The target was the KaiC-like domain-containing protein from Candidatus Thorarchaeota.

Target sequence: MGDLFHIWGEAGTGKTLLVCALAAEVVKDGHVRWLCTDGKRSFINTLRNNLKTEEEHNITVSVPIGHKDVQESILSLPGNIHPETLLVVVDPITRVLDMSRRDFVMWGRELIEEVLPSLVALSQKGVKVVLVSEVRCWADKAMPVMYESISVWKPVDLHVLRNPGGDSTIMECTELGHERPLARISVNGLGIVRLQAPIVKRRLNDCLESRSSA

Starting minibinder sequence: SDGNVPYPAGSPALRVEEKIEEMKDELFDIAEEEVEDEEELEETIDEIRDFVNELLRAHRREVRRRRAQ

Structure prediction before any mutation:
């Protein structure tokens, strides 16, 4: 099933901005459910700035408090999702981890055993699922802590980087296995997010709209 | 769970949560400026966080109560 997406990159590279732009396209045709798992609500103004007023009721936001509440919120989605939902966002998915545990192997037990299987099952029912991961520097590698565990499910893998050769207000999204960026993302002083490079923009929309049919 | 209330993006109840978060950030800034001892600062931050979380939970209980009518 090609309805699972994993978006990852370092803090400040525009991962949430990219997802705001994607959500703004989806609300034209259906409903979006957004789980904001880190308690940082500042993205909501960016989201509103990219929506028509009437579209605001087509996005539902939840802000669970703490890793247990995040886990429960995700696991309850099949029974608590609007029937016209086309997109579920979990931003970030890494807040499912219980980092209070001594053993690193145990941090992601619930992610591996319950959360990912549940989200995958949801994606198999035709709902697009976007997982956003924070990057941690670990032994000089800048990767999400549970990258391998997520990759087992073979999501569409999207790496977001700040533009390496230029303007810090432009971020690039690259699909794993492709050398060209899928999208360049900019935001103006009003929080309006723009996707640049038309060929790349059309491909992103195709991934969200027709992944399972293509 | 007491911590999970879904809100439409335009909901006034969601805007209340955004204001509560702004207040939390301002209180953190004040504590960081005023408290010199690092251990005392950490305790103050924890107390602010706990208070704000209790305020959020109370707000969410009221929202759920109104929706159940």
């Amino acid at each position: 099933m090609g309805d699972l997406f994993h978006i990852w990159g370092e803090a400040g590279t525009g991962k949430t901005l990219l997802v705001c732009a994607l959500a703004a396209e989806v609300v034209k045709d259906g409903h979006v459910r957004w789980l904001c798992t880190d308690g940082k609500r500042s993205f909501i103004n960016t989201l509103r700035n990219n929506l028509k007023t009437e579209e605001e009721h087509n996005i539902t936001v939840s802000v669970p408090i703490g890793h247990k509440d995040v886990q429960e919120s995700i696991l309850s989605l099949p029974g608590n999702i609007h029937p016209e939902t086309l997109l579920v966002v979990v931003d970030p998915i890494t807040r499912v981890l219980d980092m209070s545990r001594r053993d690193f192997v145990m941090w992601g037990r619930e992610l591996i055993e319950e959360v990912l299987p549940s989200l995958v099952a949801l994606s198999q029912k035709g709902v697009k699922v976007v997982l956003v991961s924070e990057v941690r520097c670990w032994a000089d590698k800048a990767m999400p802590v549970m990258y391998e565990s997520i990759s087992v499910w073979k999501p569409v893998d999207l790496h977001v980087l700040r533009n390496p050769g230029g303007d810090s207000t432009i971020m690039e999204c690259t699909e794993l296995g492709h050398e060209r960026p899928l999208a360049r993302i900019s935001v103006n002083g009003l929080g309006i997010v723009r996707l640049q490079a038309p060929i790349v923009k059309r491909r992103l929309n195709d991934c969200l709209e027709s992944r399972s049919s293509a | 769970s007491d911590g999970n209330v879904p809100y439409p993006a335009g909901s006034p109840a969601l805007r209340v949560e955004e204001k509560i978060e702004e207040m939390k950030d301002e209180l953190f800034d004040i504590a960081e400026e005023e408290v010199e001892d690092e251990e005392e600062l950490e305790e103050t931050i924890d107390e602010i966080r706990d208070f704000v979380n209790e305020l959020l939970r109370a707000h969410r209980r009221e929202v759920r109560r109104r929706r159940a009518q």

All structures and outcomes were computed rather than measured, with each effect judged by comparing predicted interfaces.

## Mutant 1

The binder received L14->I, E21->Q and R57->L, and predicted binding declined steeply. Originally, binder L14 lay against target I44 and V61, binder E21 formed a salt bridge and a backbone-directed hydrogen bond with target R41, and binder R57 grazed target I65. Removing the charge or reshaping the hydrophobic contact may have been costly, but the mutant could not be placed reliably on the target.

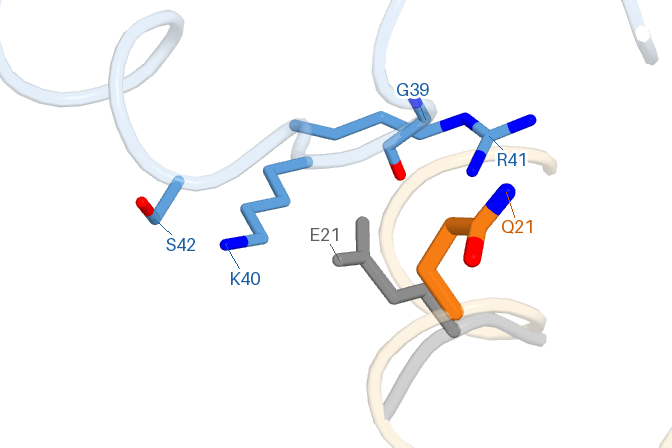
E21->Q overlaid on the earlier pose, with the old side chain gray, the new one orange, and target G39, K40, R41 and S42 blue. Throughout, dashed lines are the polar contacts of just the one model drawn; only those that persist from model to model count as bonds in the text.

## Mutant 2

With A9->D and E21->D in the binder, the complex was predicted to be far less stable. No dependable binding arrangement emerged. Binder A9 had paired its backbone with target E56 and I59, so an aspartate there may have been repelled by that glutamate. Binder D21 kept its charge but perhaps lacked the reach for target R41.

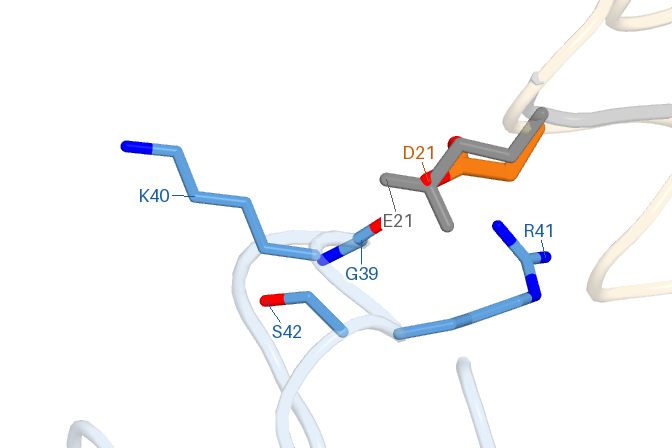
E21->D overlaid on the earlier pose, beside target K40 and R41.

## Mutant 3

Relative to the running best, still the starting design, G3->D and R61->K gave a roughly equivalent binder in prediction. Binder G3 had only skimmed the target, and D3 brought a like charge near target D69 without evident net cost. Neither arginine nor lysine at binder position 61 made a persistent contact.

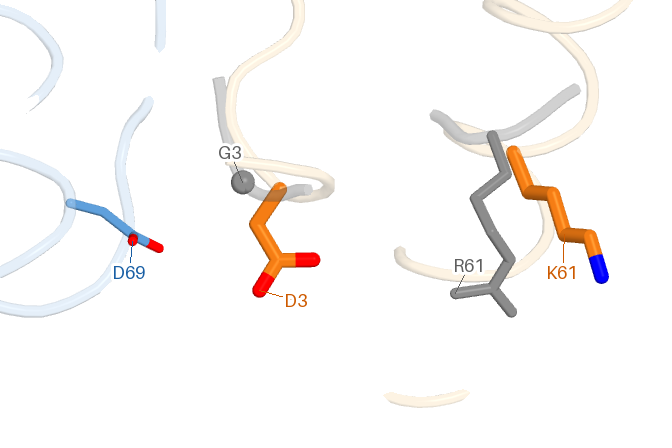
G3->D and R61->K, shown with target D69.

## Mutant 4

The A9->L, R60->H mutant was predicted to engage the target more strongly than the running best did. In the binder's N-terminal loop, L9 retained alanine's backbone hydrogen bonds and extended its packing to target L47 and R48. On the second helix, H60 still rested on target I65, giving up arginine's hydrogen bond to the target V63 backbone but also its like-charge encounter with target R41.

Elsewhere, binder G3 and R57 gained hydrogen bonds to the backbone of target I65, and binder N53 packed against that residue. Fuller hydrophobic packing and reduced repulsion may both have helped, although neither swap was tested alone. Both were carried forward.

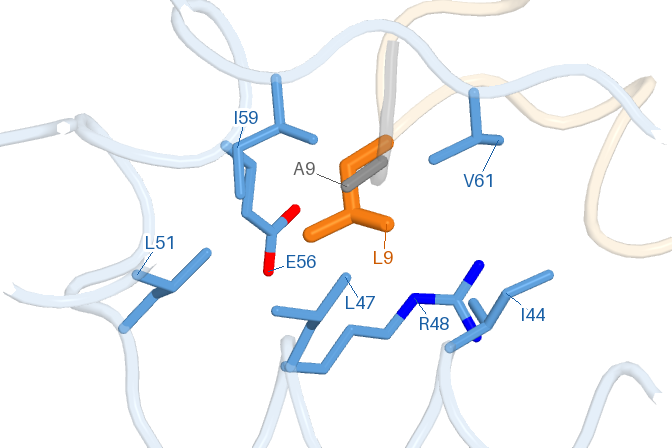
A9->L among target L47, R48, E56 and I59.

## Mutant 5

The computed verdict on S1->K and H60->F was greatly reduced binding. Binder S1 had hydrogen-bonded to target D69, and binder H60 had leaned on target I65. Lysine and phenylalanine would seem compatible with those partners, and without a trustworthy model of the complex the loss remained unexplained.

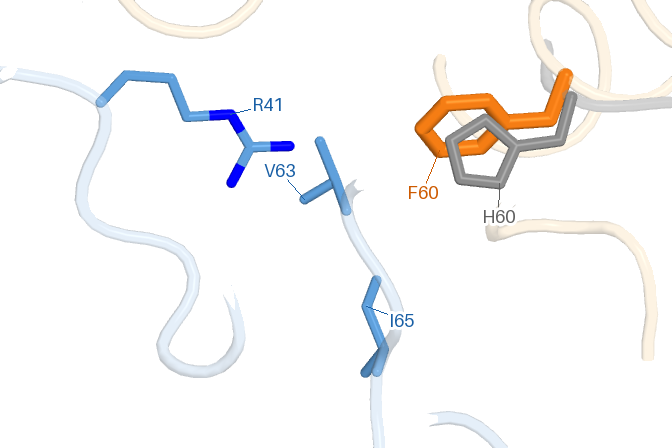
H60->F near target R41, V63 and I65.

## Mutant 6

Carrying S1->N and E18->N, the binder was expected to be much weaker than the running best. On the first helix, E18 had packed against target I44 and formed a salt bridge with target R48, whereas neutral N18 turned to target R41. Binder position 1 switched from target D69 to E72, and binder G3, N4 and L9 lost hydrogen bonds. The missing charge pair plausibly contributed.

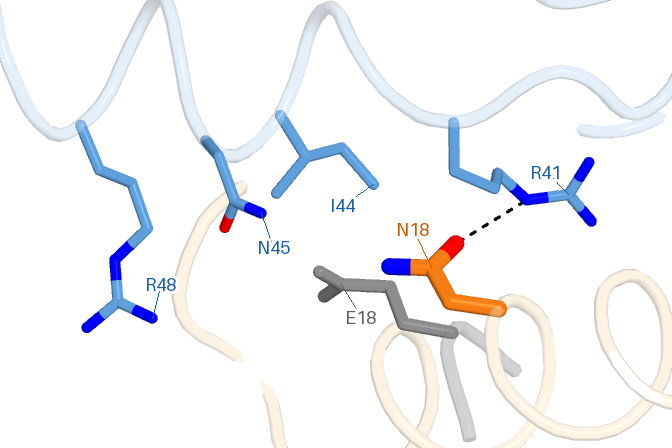
E18->N beside target R41, I44 and R48.

## Mutant 7

The swaps S1->A, E17->F and E18->D led to a large decline in predicted binding. Binder A1 lost serine's hydrogen bond to target D69, and binder F17 exchanged a salt bridge with target R41 for packing against target V63. Binder D18 paired with target R41 instead of R48. This change of partners may have shifted the binder, since its loop also lost hydrogen bonds.

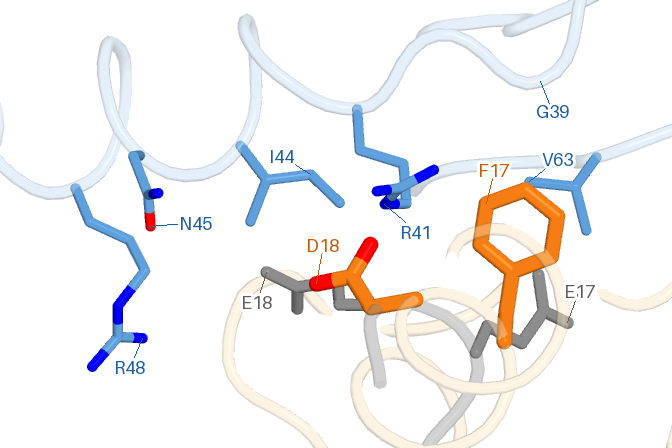
E18->D and E17->F with target R41, I44, R48 and V63.

## Mutant 8

Once the binder acquired E18->A, E21->Y and L56->M, the modelled complex was much less stable. Binder A18 still touched target I44 but could not pair with target R48. Binder Y21 lay against target K40 and R41 without glutamate's hydrogen bond, and binder M56 lost leucine's contact with target I65. Packing apparently did not compensate for the lost polar interactions.

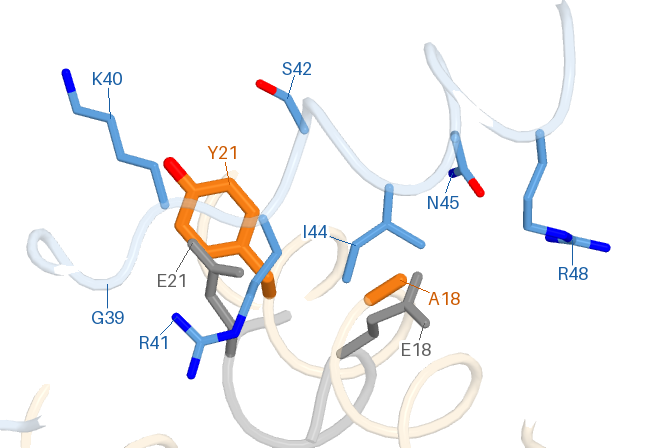
E21->Y and E18->A with target K40, R41, I44 and R48.

## Mutant 9

Compared with the running best, P8->K, E26->R and E34->Y made a better predicted binder. In the loop, P8 had only brushed the target, whereas the longer K8 reached target H57. Binder N4 gained packing against target P64, while binder R57 lost its hydrogen bond to target I65.

Binder positions 26 and 34 made no lasting contact before or after. K8 was therefore the most direct candidate, but the binder's reduced negative charge could also have mattered. All three swaps were kept.

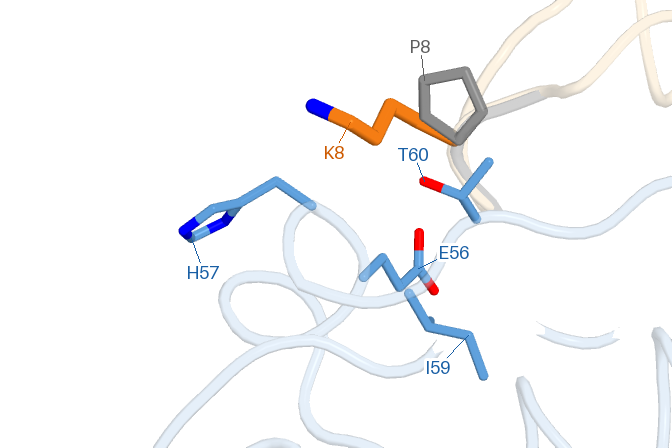
P8->K beside target E56, H57, I59 and T60.

## Mutant 10

The D2->E, E54->K mutant engaged the target less strongly in prediction than the running best did. Binder position 2 made only glancing contacts, and position 54 no steady ones. Nearby, however, binder G3 lost its backbone pairing with target I65, and binder N4 left target P64 and S73 for R33. The cost seemed to arise indirectly, through rearrangement of the loop.

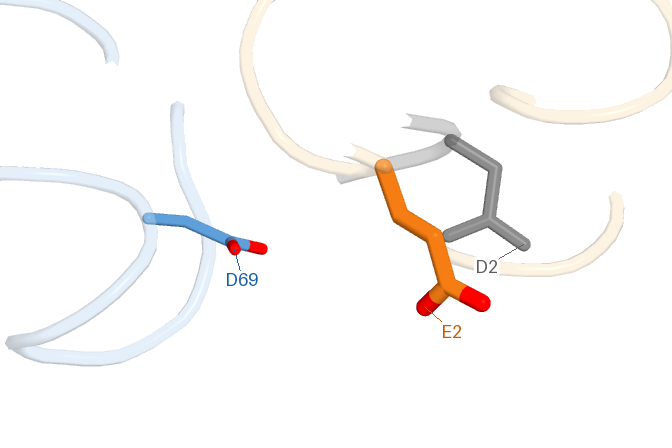
D2->E near target D69.

## Mutant 11

For D2->E with E47->R, the predicted verdict was reduced binding. Neither new side chain held a stable contact, yet binder G3 again lost its bond to target I65, and binder N4 its hold on target P64 and S73. The recurrence implicated the shared D2->E swap, although it was never tested alone.

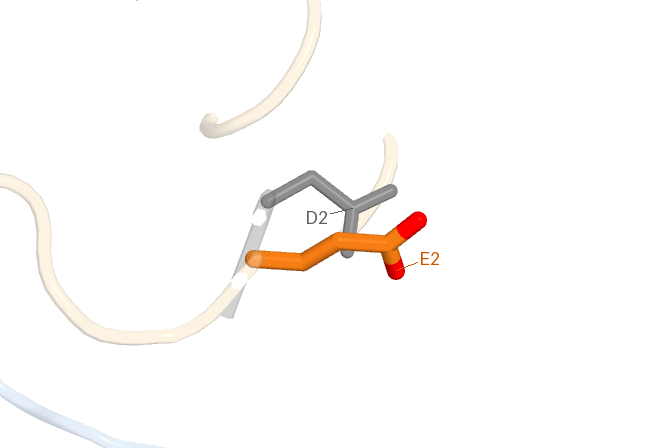
D2->E, with no target residue close enough to be drawn.

## Mutant 12

With Y7->L, L56->I and R57->K, the binder was expected to be far weaker than the running best. Binder L7 preserved the backbone pairing with target V61. On the second helix, however, I56 and K57 both lost the packing against target I65, and the salt bridge from binder R57 to target D69 disappeared. These conservative swaps suggested that shape and reach mattered there, though the loop's contacts also shifted.

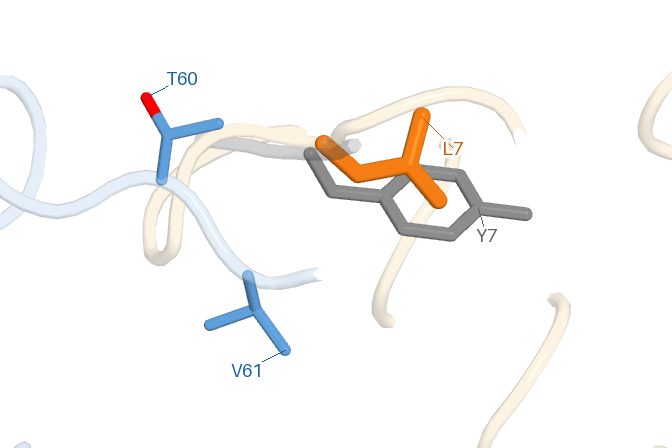
Y7->L beside target T60 and V61.

## Mutant 13

Introducing Y7->A, E21->R and N53->S produced a sharp decline in predicted binding. The mutant found no convincing position on the target. Binder E21 had contacted target K40 and R41, so reversing its charge probably introduced repulsion. Shortening binder Y7 and N53, which had met target V61 and I65 respectively, may have added to the loss.

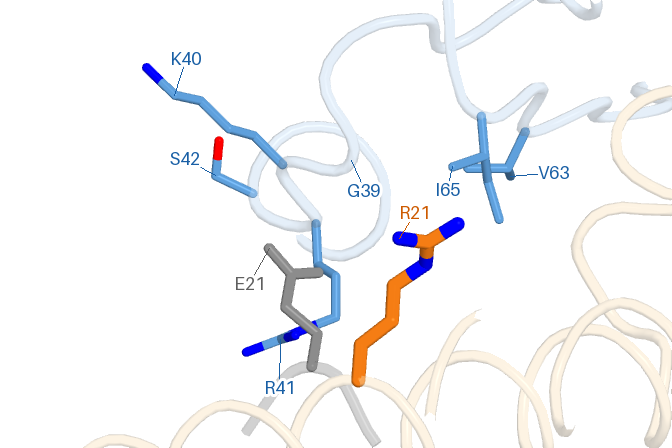
E21->R overlaid on the earlier pose, near target K40, R41, V63 and I65.

## Mutant 14

Given E18->D and L56->Y in the binder, the complex was predicted to be about as stable as before. Unlike in mutant 7, binder D18 kept the salt bridge with target R48, though it no longer packed against target I44. Binder Y56 retained leucine's packing and added a hydrogen bond to target R41, perhaps offsetting contacts lost by binder L9 and E21. Neither swap was retained.

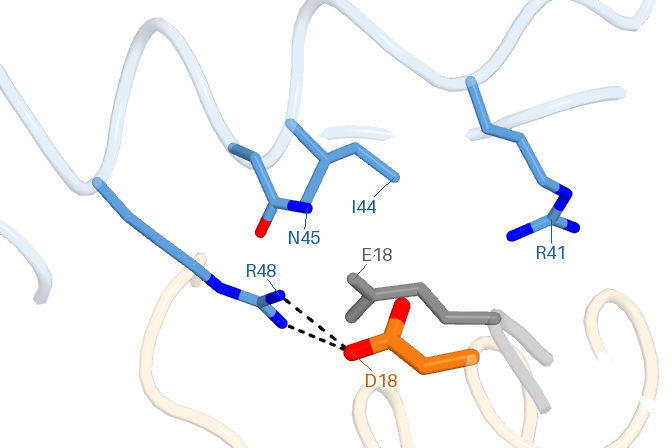
E18->D beside target R41, I44 and R48.

## Mutant 15

Relative to the running best, Y7->W and L9->M made a much poorer predicted binder. Both original residues had paired with the target's backbone, and binder L9 had nestled among target L47, R48, E56 and I59. A bulkier ring or a longer, more flexible chain may have disturbed this fit, but no reliable structure was available to show it.

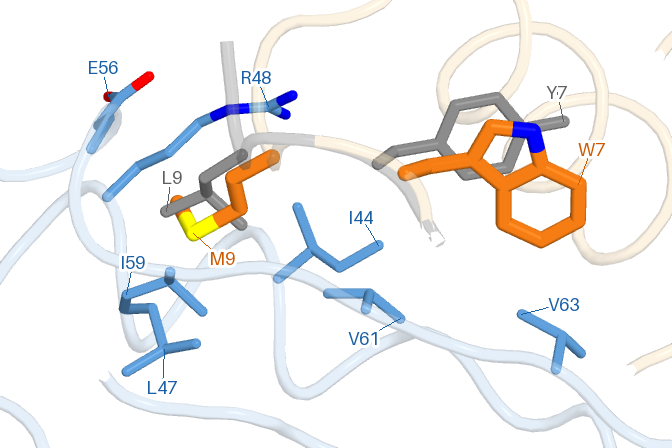
L9->M and Y7->W among target L47, R48, E56, I59 and V61.

## Mutant 16

The D2->L, E21->S mutant was computed to engage the target less strongly than the running best did. Binder S21 still touched target R41 but lacked glutamate's salt bridge and hydrogen bond. Binder L2 reached target E72, while binder G3 and N4 lost their contacts with target I65, P64 and S73. Either swap could have been responsible.

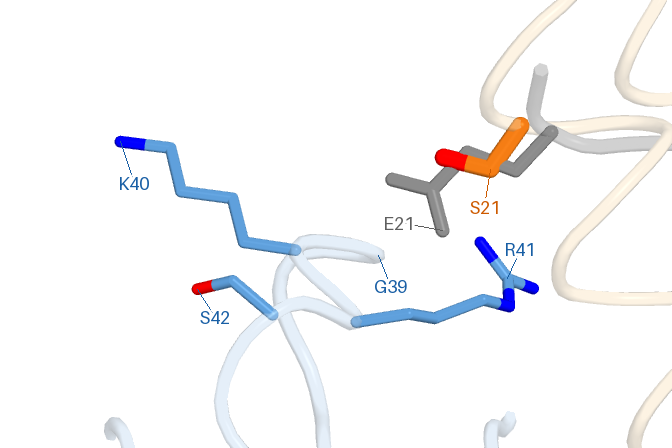
E21->S beside target K40 and R41.

## What the predictions favored

The best design overall was mutant 9, which carried P8->K, A9->L, E26->R, E34->Y and R60->H. It had a confidently modelled interface and was predicted to bind far better than the starting design.

Final sequence: SDGNVPYKLGSPALRVEEKIEEMKDRLFDIAEEYVEDEEELEETIDEIRDFVNELLRAHHREVRRRRAQ

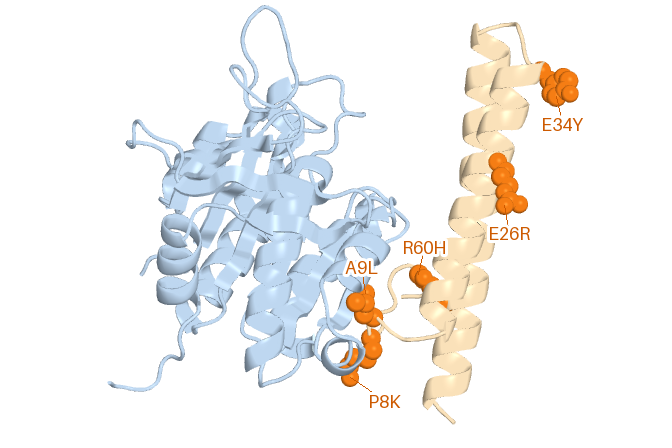
The final complex, with the target pale blue, the binder pale orange, and side chains that differ from the start as orange spheres.

In the binder's loop, the predictions favored backbone pairing from G3, Y7 and L9 to target I65, V61, E56 and I59. The preferred side chains were leucine at position 9, packing against target L47 and R48, and lysine at position 8, reaching target H57. Binder D2 was best left alone despite its slight contact, since every mutant replacing it displaced loop contacts and fared worse.

On the first helix, the predictions favored hydrophobic L14 against target I44 and V61, with acidic residues at binder positions 17, 18 and 21 facing target R41 and R48. Every mutant replacing binder E21 declined, although always alongside other swaps, and aspartate at position 18 was tolerated only where it still reached target R48.

On the second helix, they favored N53, L56, R57 and H60 gathered around target I65, with binder R57 also pairing with target D69. Tyrosine at binder position 56 was tolerated in a mutant that preserved this packing. The combinations to avoid were those that neutralized or reversed the acidic face, pulled the second helix off target I65, or broke the loop's backbone pairing.